# Substitutions in a minibinder against a Vulcanisaeta NDP-sugar synthase

Target, the synthase or possibly one domain of it: MCKYRLTTISYNTAPSLLRPNVTIGSNTEIGPNVIIHRNTKIGSTAKIVNSLIFEGSSLCDGVYVSGSIIGSNTYIGKWTRVEDGSVIGDGVYIKDSVFIAKNTKIGPYREIMESIYKEGEIIL

Starting binder, 69 residues: SEDEVFELLEEEASKGGALSTAVRKILRFLRELEEDANASGSEEAREEYETARTVVAPILKRILASAQQ

This is the structural model for those sequences.
Amino acid sequence: MCKYRLTTISYNTAPSLLRPNVTIGSNTEIGPNVIIHRNTKIGSTAKIVNSLIFEGSSLCDGVYVSGSIIGSNTYIGKWTRVEDGSVIGDGVYIKDSVFIAKNTKIGPYREIMESIYKEGEIIL
Amino acid sequence: SEDEVFELLEEEASKGGALSTAVRKILRFLRELEEDANASGSEEAREEYETARTVVAPILKRILASAQQ
């Protein structure tokens, strides 16, 4: 399965904490202030900053996550952006190329197939 | 301050909703790291715990501030 070394080759800003069995694609930027829990996979050319990603999640190529919490076993499609202050629940699916505005709260097991442009939305 | 953030986390943990669920998971994670560090006496485990606290605080400070609105 995972072809990447335990240590990310694009890891460039401390502090950050990578838990066991995390895979990170090439040219991905991590940090500062990032925690990635075990078994989470991050694609290539992604950027994760000021965020906590719980275990078993899949963030595809080109994903941008800033100032947010991503729940366990959550899928974020390619080129999707999660803006500052958002909380994404467990088991969520977010389609490719989706924009999630600041301060969005998404409950568990939701499927997000289109962008959420208004800040502060709560999807139960 | 870091201490203020953690006090707010305890308050948030007693509520309902997506943020409260995430906060409870984060507090559990931190507690487990602290317990591991205390049980092992390992400098590495202690450093991991301290790093986790340092990282969590700024992440949640912003999120908690917006939730107070």

Binder helices 2 and 3 lay across the target's strands and loops. The target offered a hydrophobic stretch (Leu17, Ile35, Leu52, Phe54, Ile69, Val87) bordered by polar residues such as Arg19, Asn33, Asp84, Asp90 and Asn103. All structures and binding effects here came from modeling, without experimental testing.

## The flanks of the site

The first step was E48W. In helix 3, Glu48 had rested against target Leu17 and formed a salt bridge with target Arg19. The predicted annotation for E48W was strongly affinity-reducing. Tryptophan touched both residues, but binder Phe29 lost contact with Arg19. A bulky, uncharged ring probably suited this charged edge poorly.

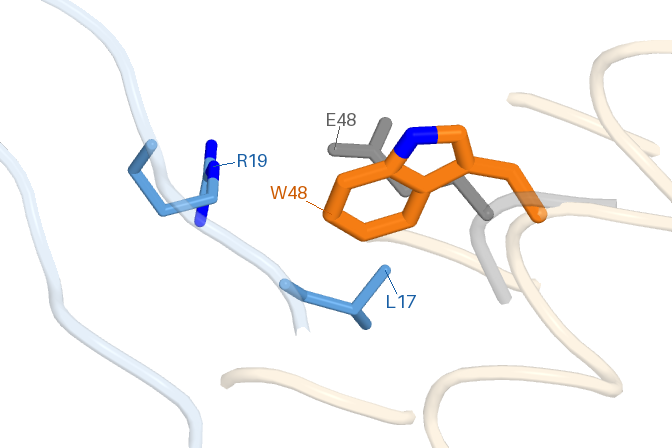
E48W beside target Leu17 and Arg19, with the old side chain gray, the new one orange and target residues blue. Dashes in these pictures mark polar contacts in a single prediction; some don't hold up in repeat predictions, and the text doesn't count them.

Next came A18L in helix 2, where alanine had only grazed target Val87 and Ile106. A18L was worth a look, because it improved predicted binding. Leucine settled against target Lys105 and Ile106, likely burying nonpolar surface that a methyl group could hardly reach. This design became the current lead.

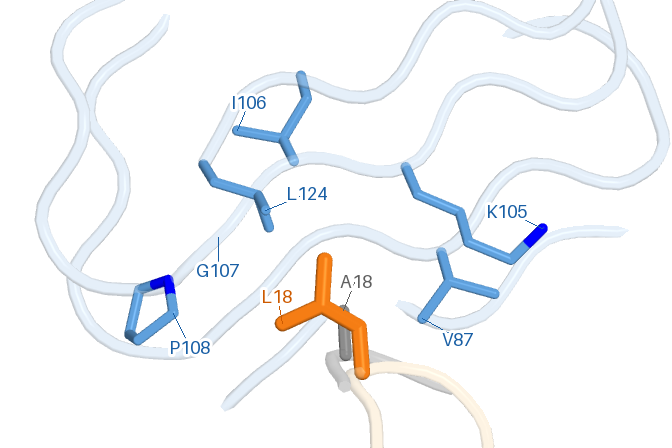
A18L with target Val87, Lys105 and Ile106.

## Along helix 3

T54E replaced a threonine that brushed target Pro15. With T54E in place, the binder appeared to match the current lead in the model. Glutamate only skimmed target Pro15 and Asn33, apparently finding no partner for its charge, and was not kept.

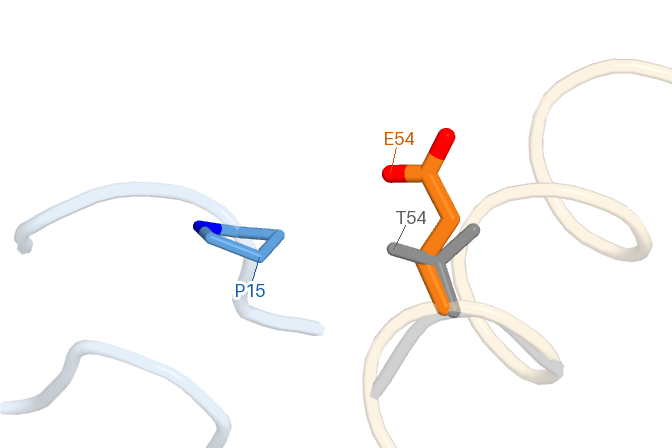
T54E near target Pro15.

S66V removed a hydroxyl from a residue that had hydrogen-bonded to target Asn103. As for its effect, predicted binding hardly changed. Valine leaned on Asn103 without the bond, suggesting that the bond was dispensable. Serine stayed.

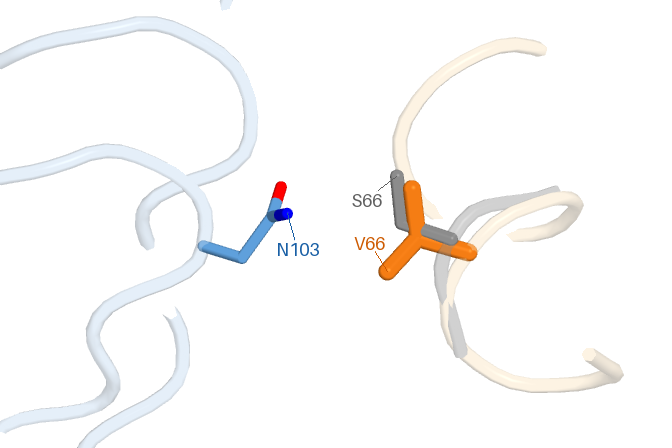
S66V beside target Asn103.

V56W changed a valine in light contact with target Ile35 and Leu52. The bottom line on V56W was much poorer predicted binding. Tryptophan kept only a glancing contact with Ile35. The contacts hardly explained so large a drop, though the ring may have been too big to fit there.

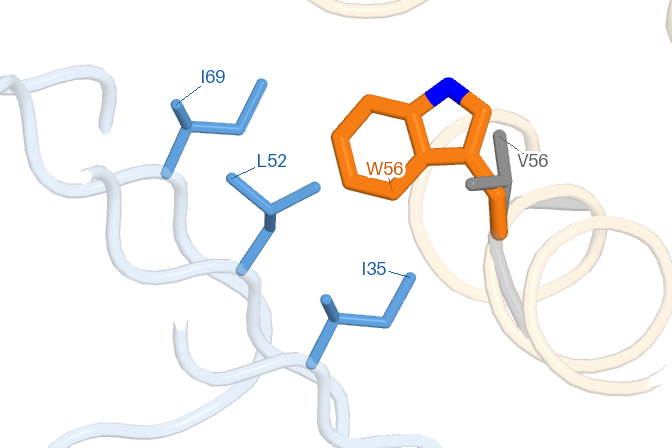
V56W with target Ile35, Leu52 and Ile69.

S66H returned to the serine bonded to target Asn103. The computed annotation for S66H was affinity-neutral. Histidine kept a hydrogen bond and also lay against Asn103. With serine, valine and histidine all comparable, the position seemed permissive, and it was left unchanged.

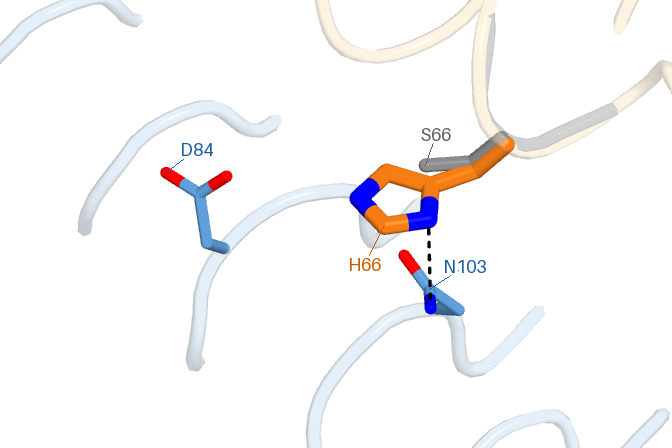
S66H near target Asp84 and Asn103.

L60I swapped a leucine resting on target Ile69 for its isomer. L60I was worth a look, because it left predicted binding about level. Isoleucine met Ile69 only faintly, so a snug fit there was probably not essential. The current lead kept leucine.

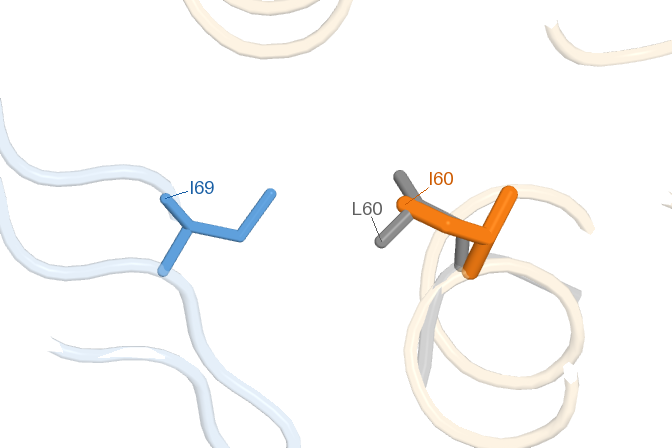
L60I beside target Ile69.

## Helix 2 and the charged rim

A22V enlarged an alanine that also sat against target Ile69. With A22V in place, the binder was predicted to match the current lead. Valine held that contact while others shifted: binder Arg62 traded its salt bridge with target Asp84 for a hydrogen bond to target Asn103, and binder Leu18 slipped off target Ile106 as binder Ile63 reached target Val87. Gains and losses may have canceled, and alanine remained.

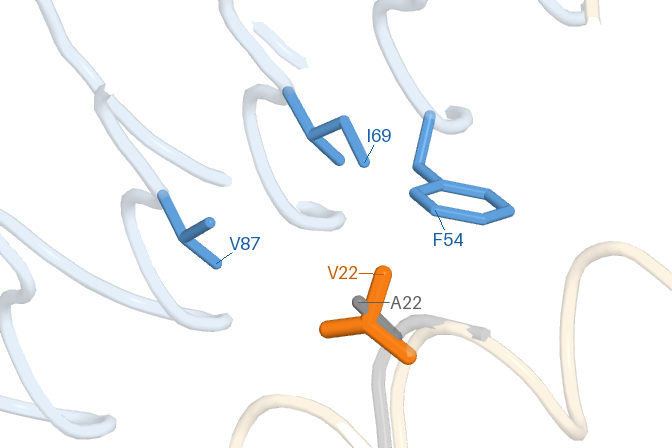
A22V with target Phe54, Ile69 and Val87.

L19E followed. In the current lead, Leu19 made only light contact with target Val87 and Lys105. Turning to the result, L19E hurt predicted binding, even though glutamate formed a salt bridge with Lys105. The touch on Val87 disappeared, as did binder Ile59's contact with target Asn33 and binder Ser66's bond to target Asn103. New hydrogen bonds from binder Arg62 evidently did not compensate, perhaps because a charge was unwelcome beside Val87.

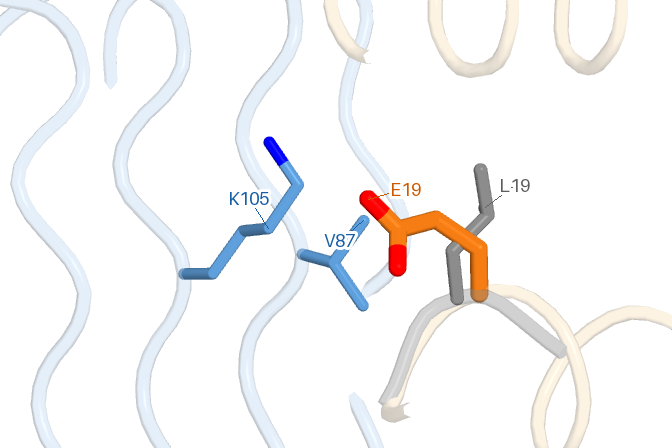
L19E near target Val87 and Lys105.

E48D shortened the glutamate that touched target Leu17 and paired with target Arg19. The bottom line on E48D was essentially unaffected predicted binding. Aspartate kept Leu17 but lost the salt bridge, so the earlier tryptophan penalty probably reflected bulk or loss of negative charge more than that particular bridge. Glutamate stayed.

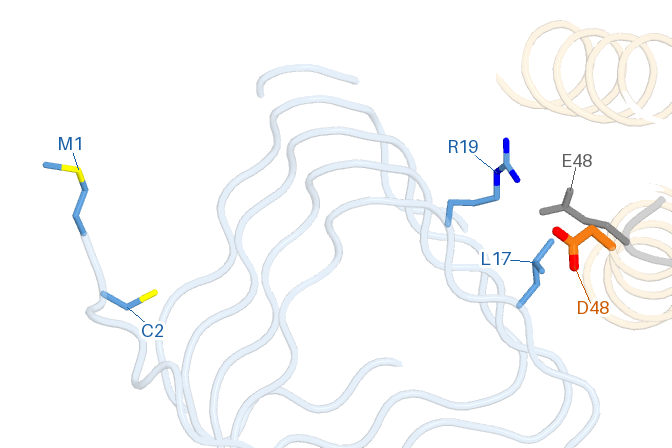
E48D with target Leu17 and Arg19.

L19K put a positive charge in place of the leucine that brushed target Val87 and Lys105. The predicted annotation for L19K was affinity-reducing. Lysine only skimmed Lys105, and the same Ile59 and Ser66 contacts vanished from the binder as with glutamate. Since both charges fared worse, leucine's nonpolar character probably mattered.

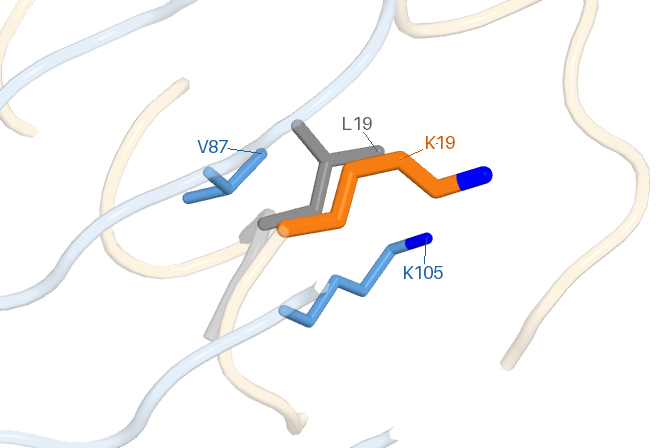
L19K near target Val87 and Lys105.

## Around Ile69 and Ile35 of the target

I63R replaced a helix 3 isoleucine nestled against target Ser68, Ile69 and Gly85. I63R was worth a look, because it impaired modeled binding. Arginine retained only Gly85, and binder Ser66 lost its bond to target Asn103. A long, charged side chain likely could not reproduce isoleucine's compact hydrophobic fit.

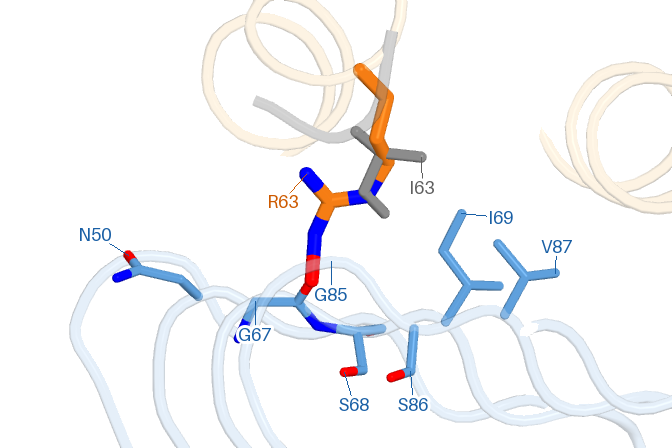
I63R with target Ser68, Ile69 and Gly85.

Y49F took the hydroxyl off a helix 3 tyrosine with no consistent target contact. With Y49F in place, the binder appeared to match the current lead's predicted binding. Phenylalanine also stayed clear of the target, which probably explained the indifference. Tyrosine was retained.

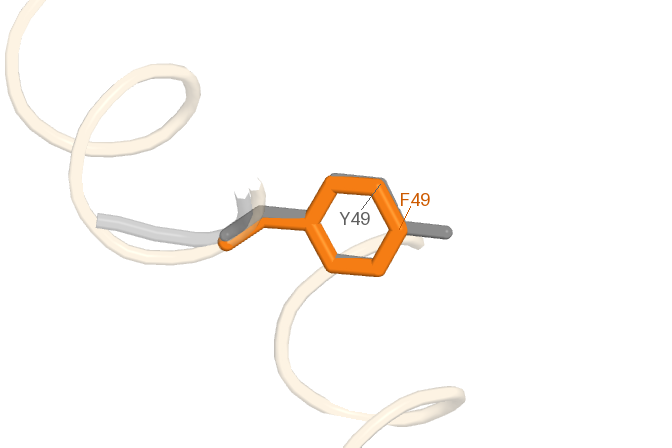
Y49F, with no target residue close enough to draw.

A52M lengthened a helix 3 alanine that just reached target Leu17 and Ile35. As for the outcome, it hurt predicted binding. Methionine pressed against both, and binder Val56 and Ile59 gained contact with Ile35, but binder Phe29 lost it. The added bulk may have crowded an already occupied patch.

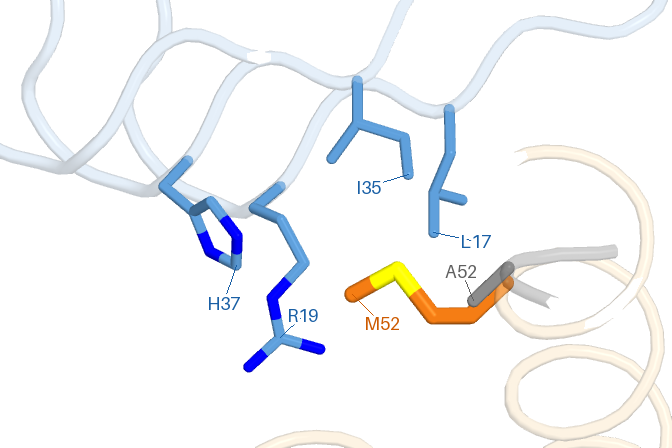
A52M among target Leu17, Arg19, Ile35 and His37.

L33H changed a helix 2 leucine that grazed target Arg19. The bottom line on L33H was poorer computed binding. Histidine sat more firmly against Arg19, while binder Phe29 again lost target Ile35. The polar ring possibly disturbed the hydrophobic packing around Phe29.

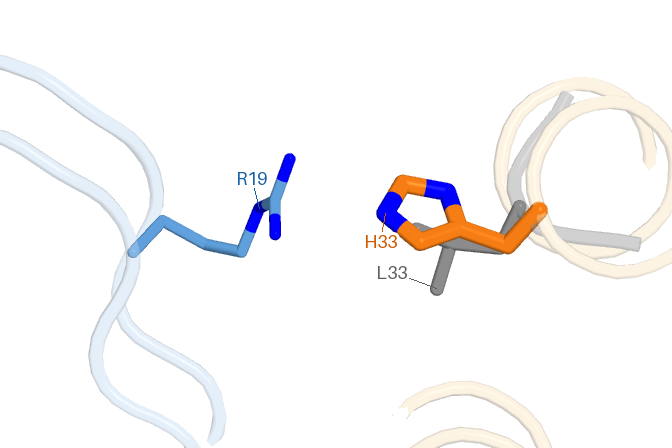
L33H beside target Arg19.

## The center and its margins

I59V trimmed a methyl group from a helix 3 residue that contacted target Asn33, Asn50, Ser51 and Leu52. The predicted annotation for I59V was affinity-enhancing. Valine gave up Ser51 but kept the rest. Binder Thr54 closed onto target Pro15 and binder Leu60 onto target Leu52, while binder Pro58 left Asn33. The smaller side chain may have let the helix seat better. This design, still carrying A18L, became the current lead.

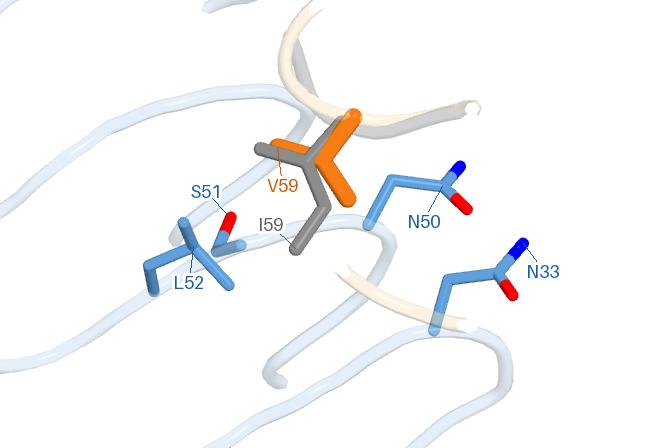
I59V with target Asn33, Asn50, Ser51 and Leu52.

F29L replaced the helix 2 ring that spanned target Arg19, Ile35 and His37. F29L was worth a look, because it scarcely moved predicted binding. Leucine kept only His37, and binder Leu60 lost target Leu52. The contacts did not explain this tolerance, and it cautioned against blaming earlier declines on Phe29's lost contacts alone. Phenylalanine stayed.

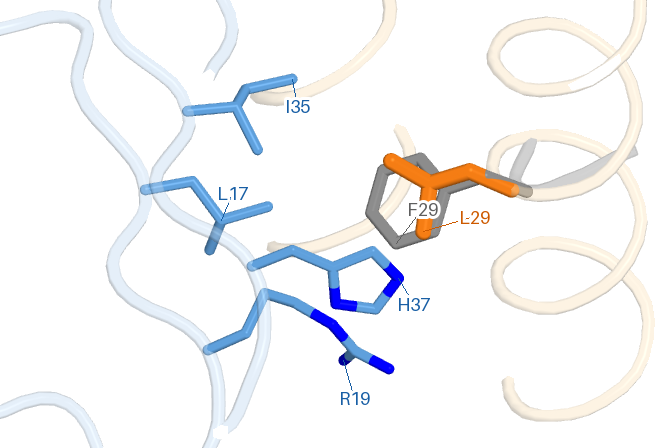
F29L among target Leu17, Arg19, Ile35 and His37.

A65E added a charge at a helix 3 alanine with no regular target contact. With A65E in place, the binder was expected to perform about like the current lead. Glutamate made no steady contact either, presumably remaining in solvent, and was not carried forward.

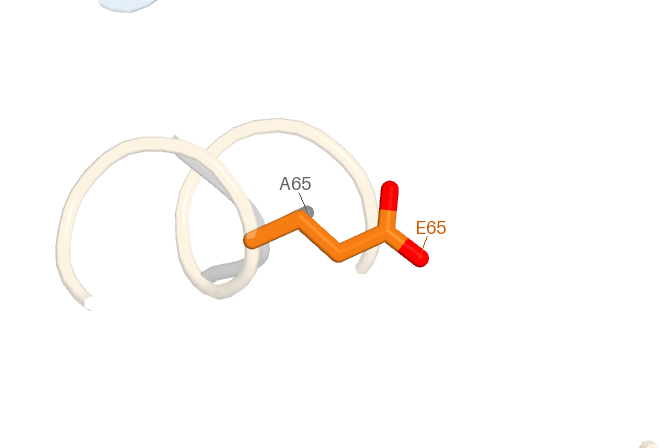
A65E, with no target residue near enough to show.

## What this target wants

The best design combined A18L and I59V. It was predicted to bind far better than the starting binder, with a confidently modeled interface.

Final binder: SEDEVFELLEEEASKGGLLSTAVRKILRFLRELEEDANASGSEEAREEYETARTVVAPVLKRILASAQQ

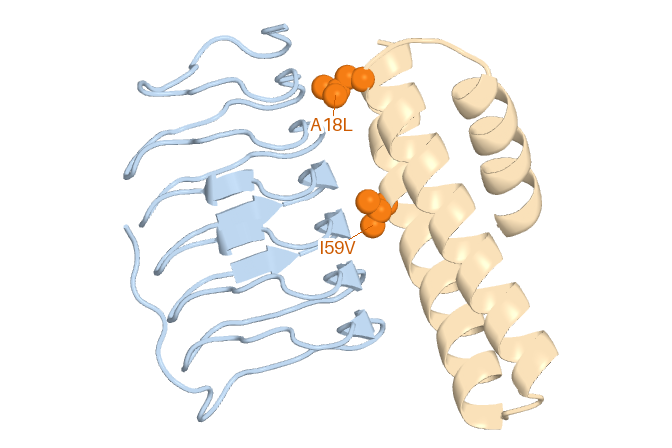
The final complex, with the target pale blue, the binder pale orange and side chains that differ from the start as orange spheres.

The predictions favored nonpolar side chains sized to their sites. On the binder, that meant leucine at 18 to reach target Val87, Lys105 and Ile106, leucine beside it at 19, valine at 59 against target Asn33, Asn50 and Leu52, and isoleucine at 63 against target Ser68 and Ile69. Binder Ala22, Phe29 and Leu60 added to this surface and tolerated conservative swaps. Binder Ile26 and Val55 also carried the interface but were never varied.

At the rim, the models favored an acidic residue at binder position 48, near target Arg19, with glutamate or aspartate serving about equally. Binder Lys25 paired with target Asp90 and binder Arg62 with target Asp84, although neither was substituted. Binder positions 49, 54, 65 and 66 accepted the changes tried without benefit.

The predictions argued most strongly against tryptophan at binder positions 48 and 56. They also disfavored methionine at 52, histidine at 33, either charge at 19 and arginine at 63. An added contact or salt bridge was no guarantee of better predicted binding, so the fit of the neighboring residues deserved as much attention as the substitution itself.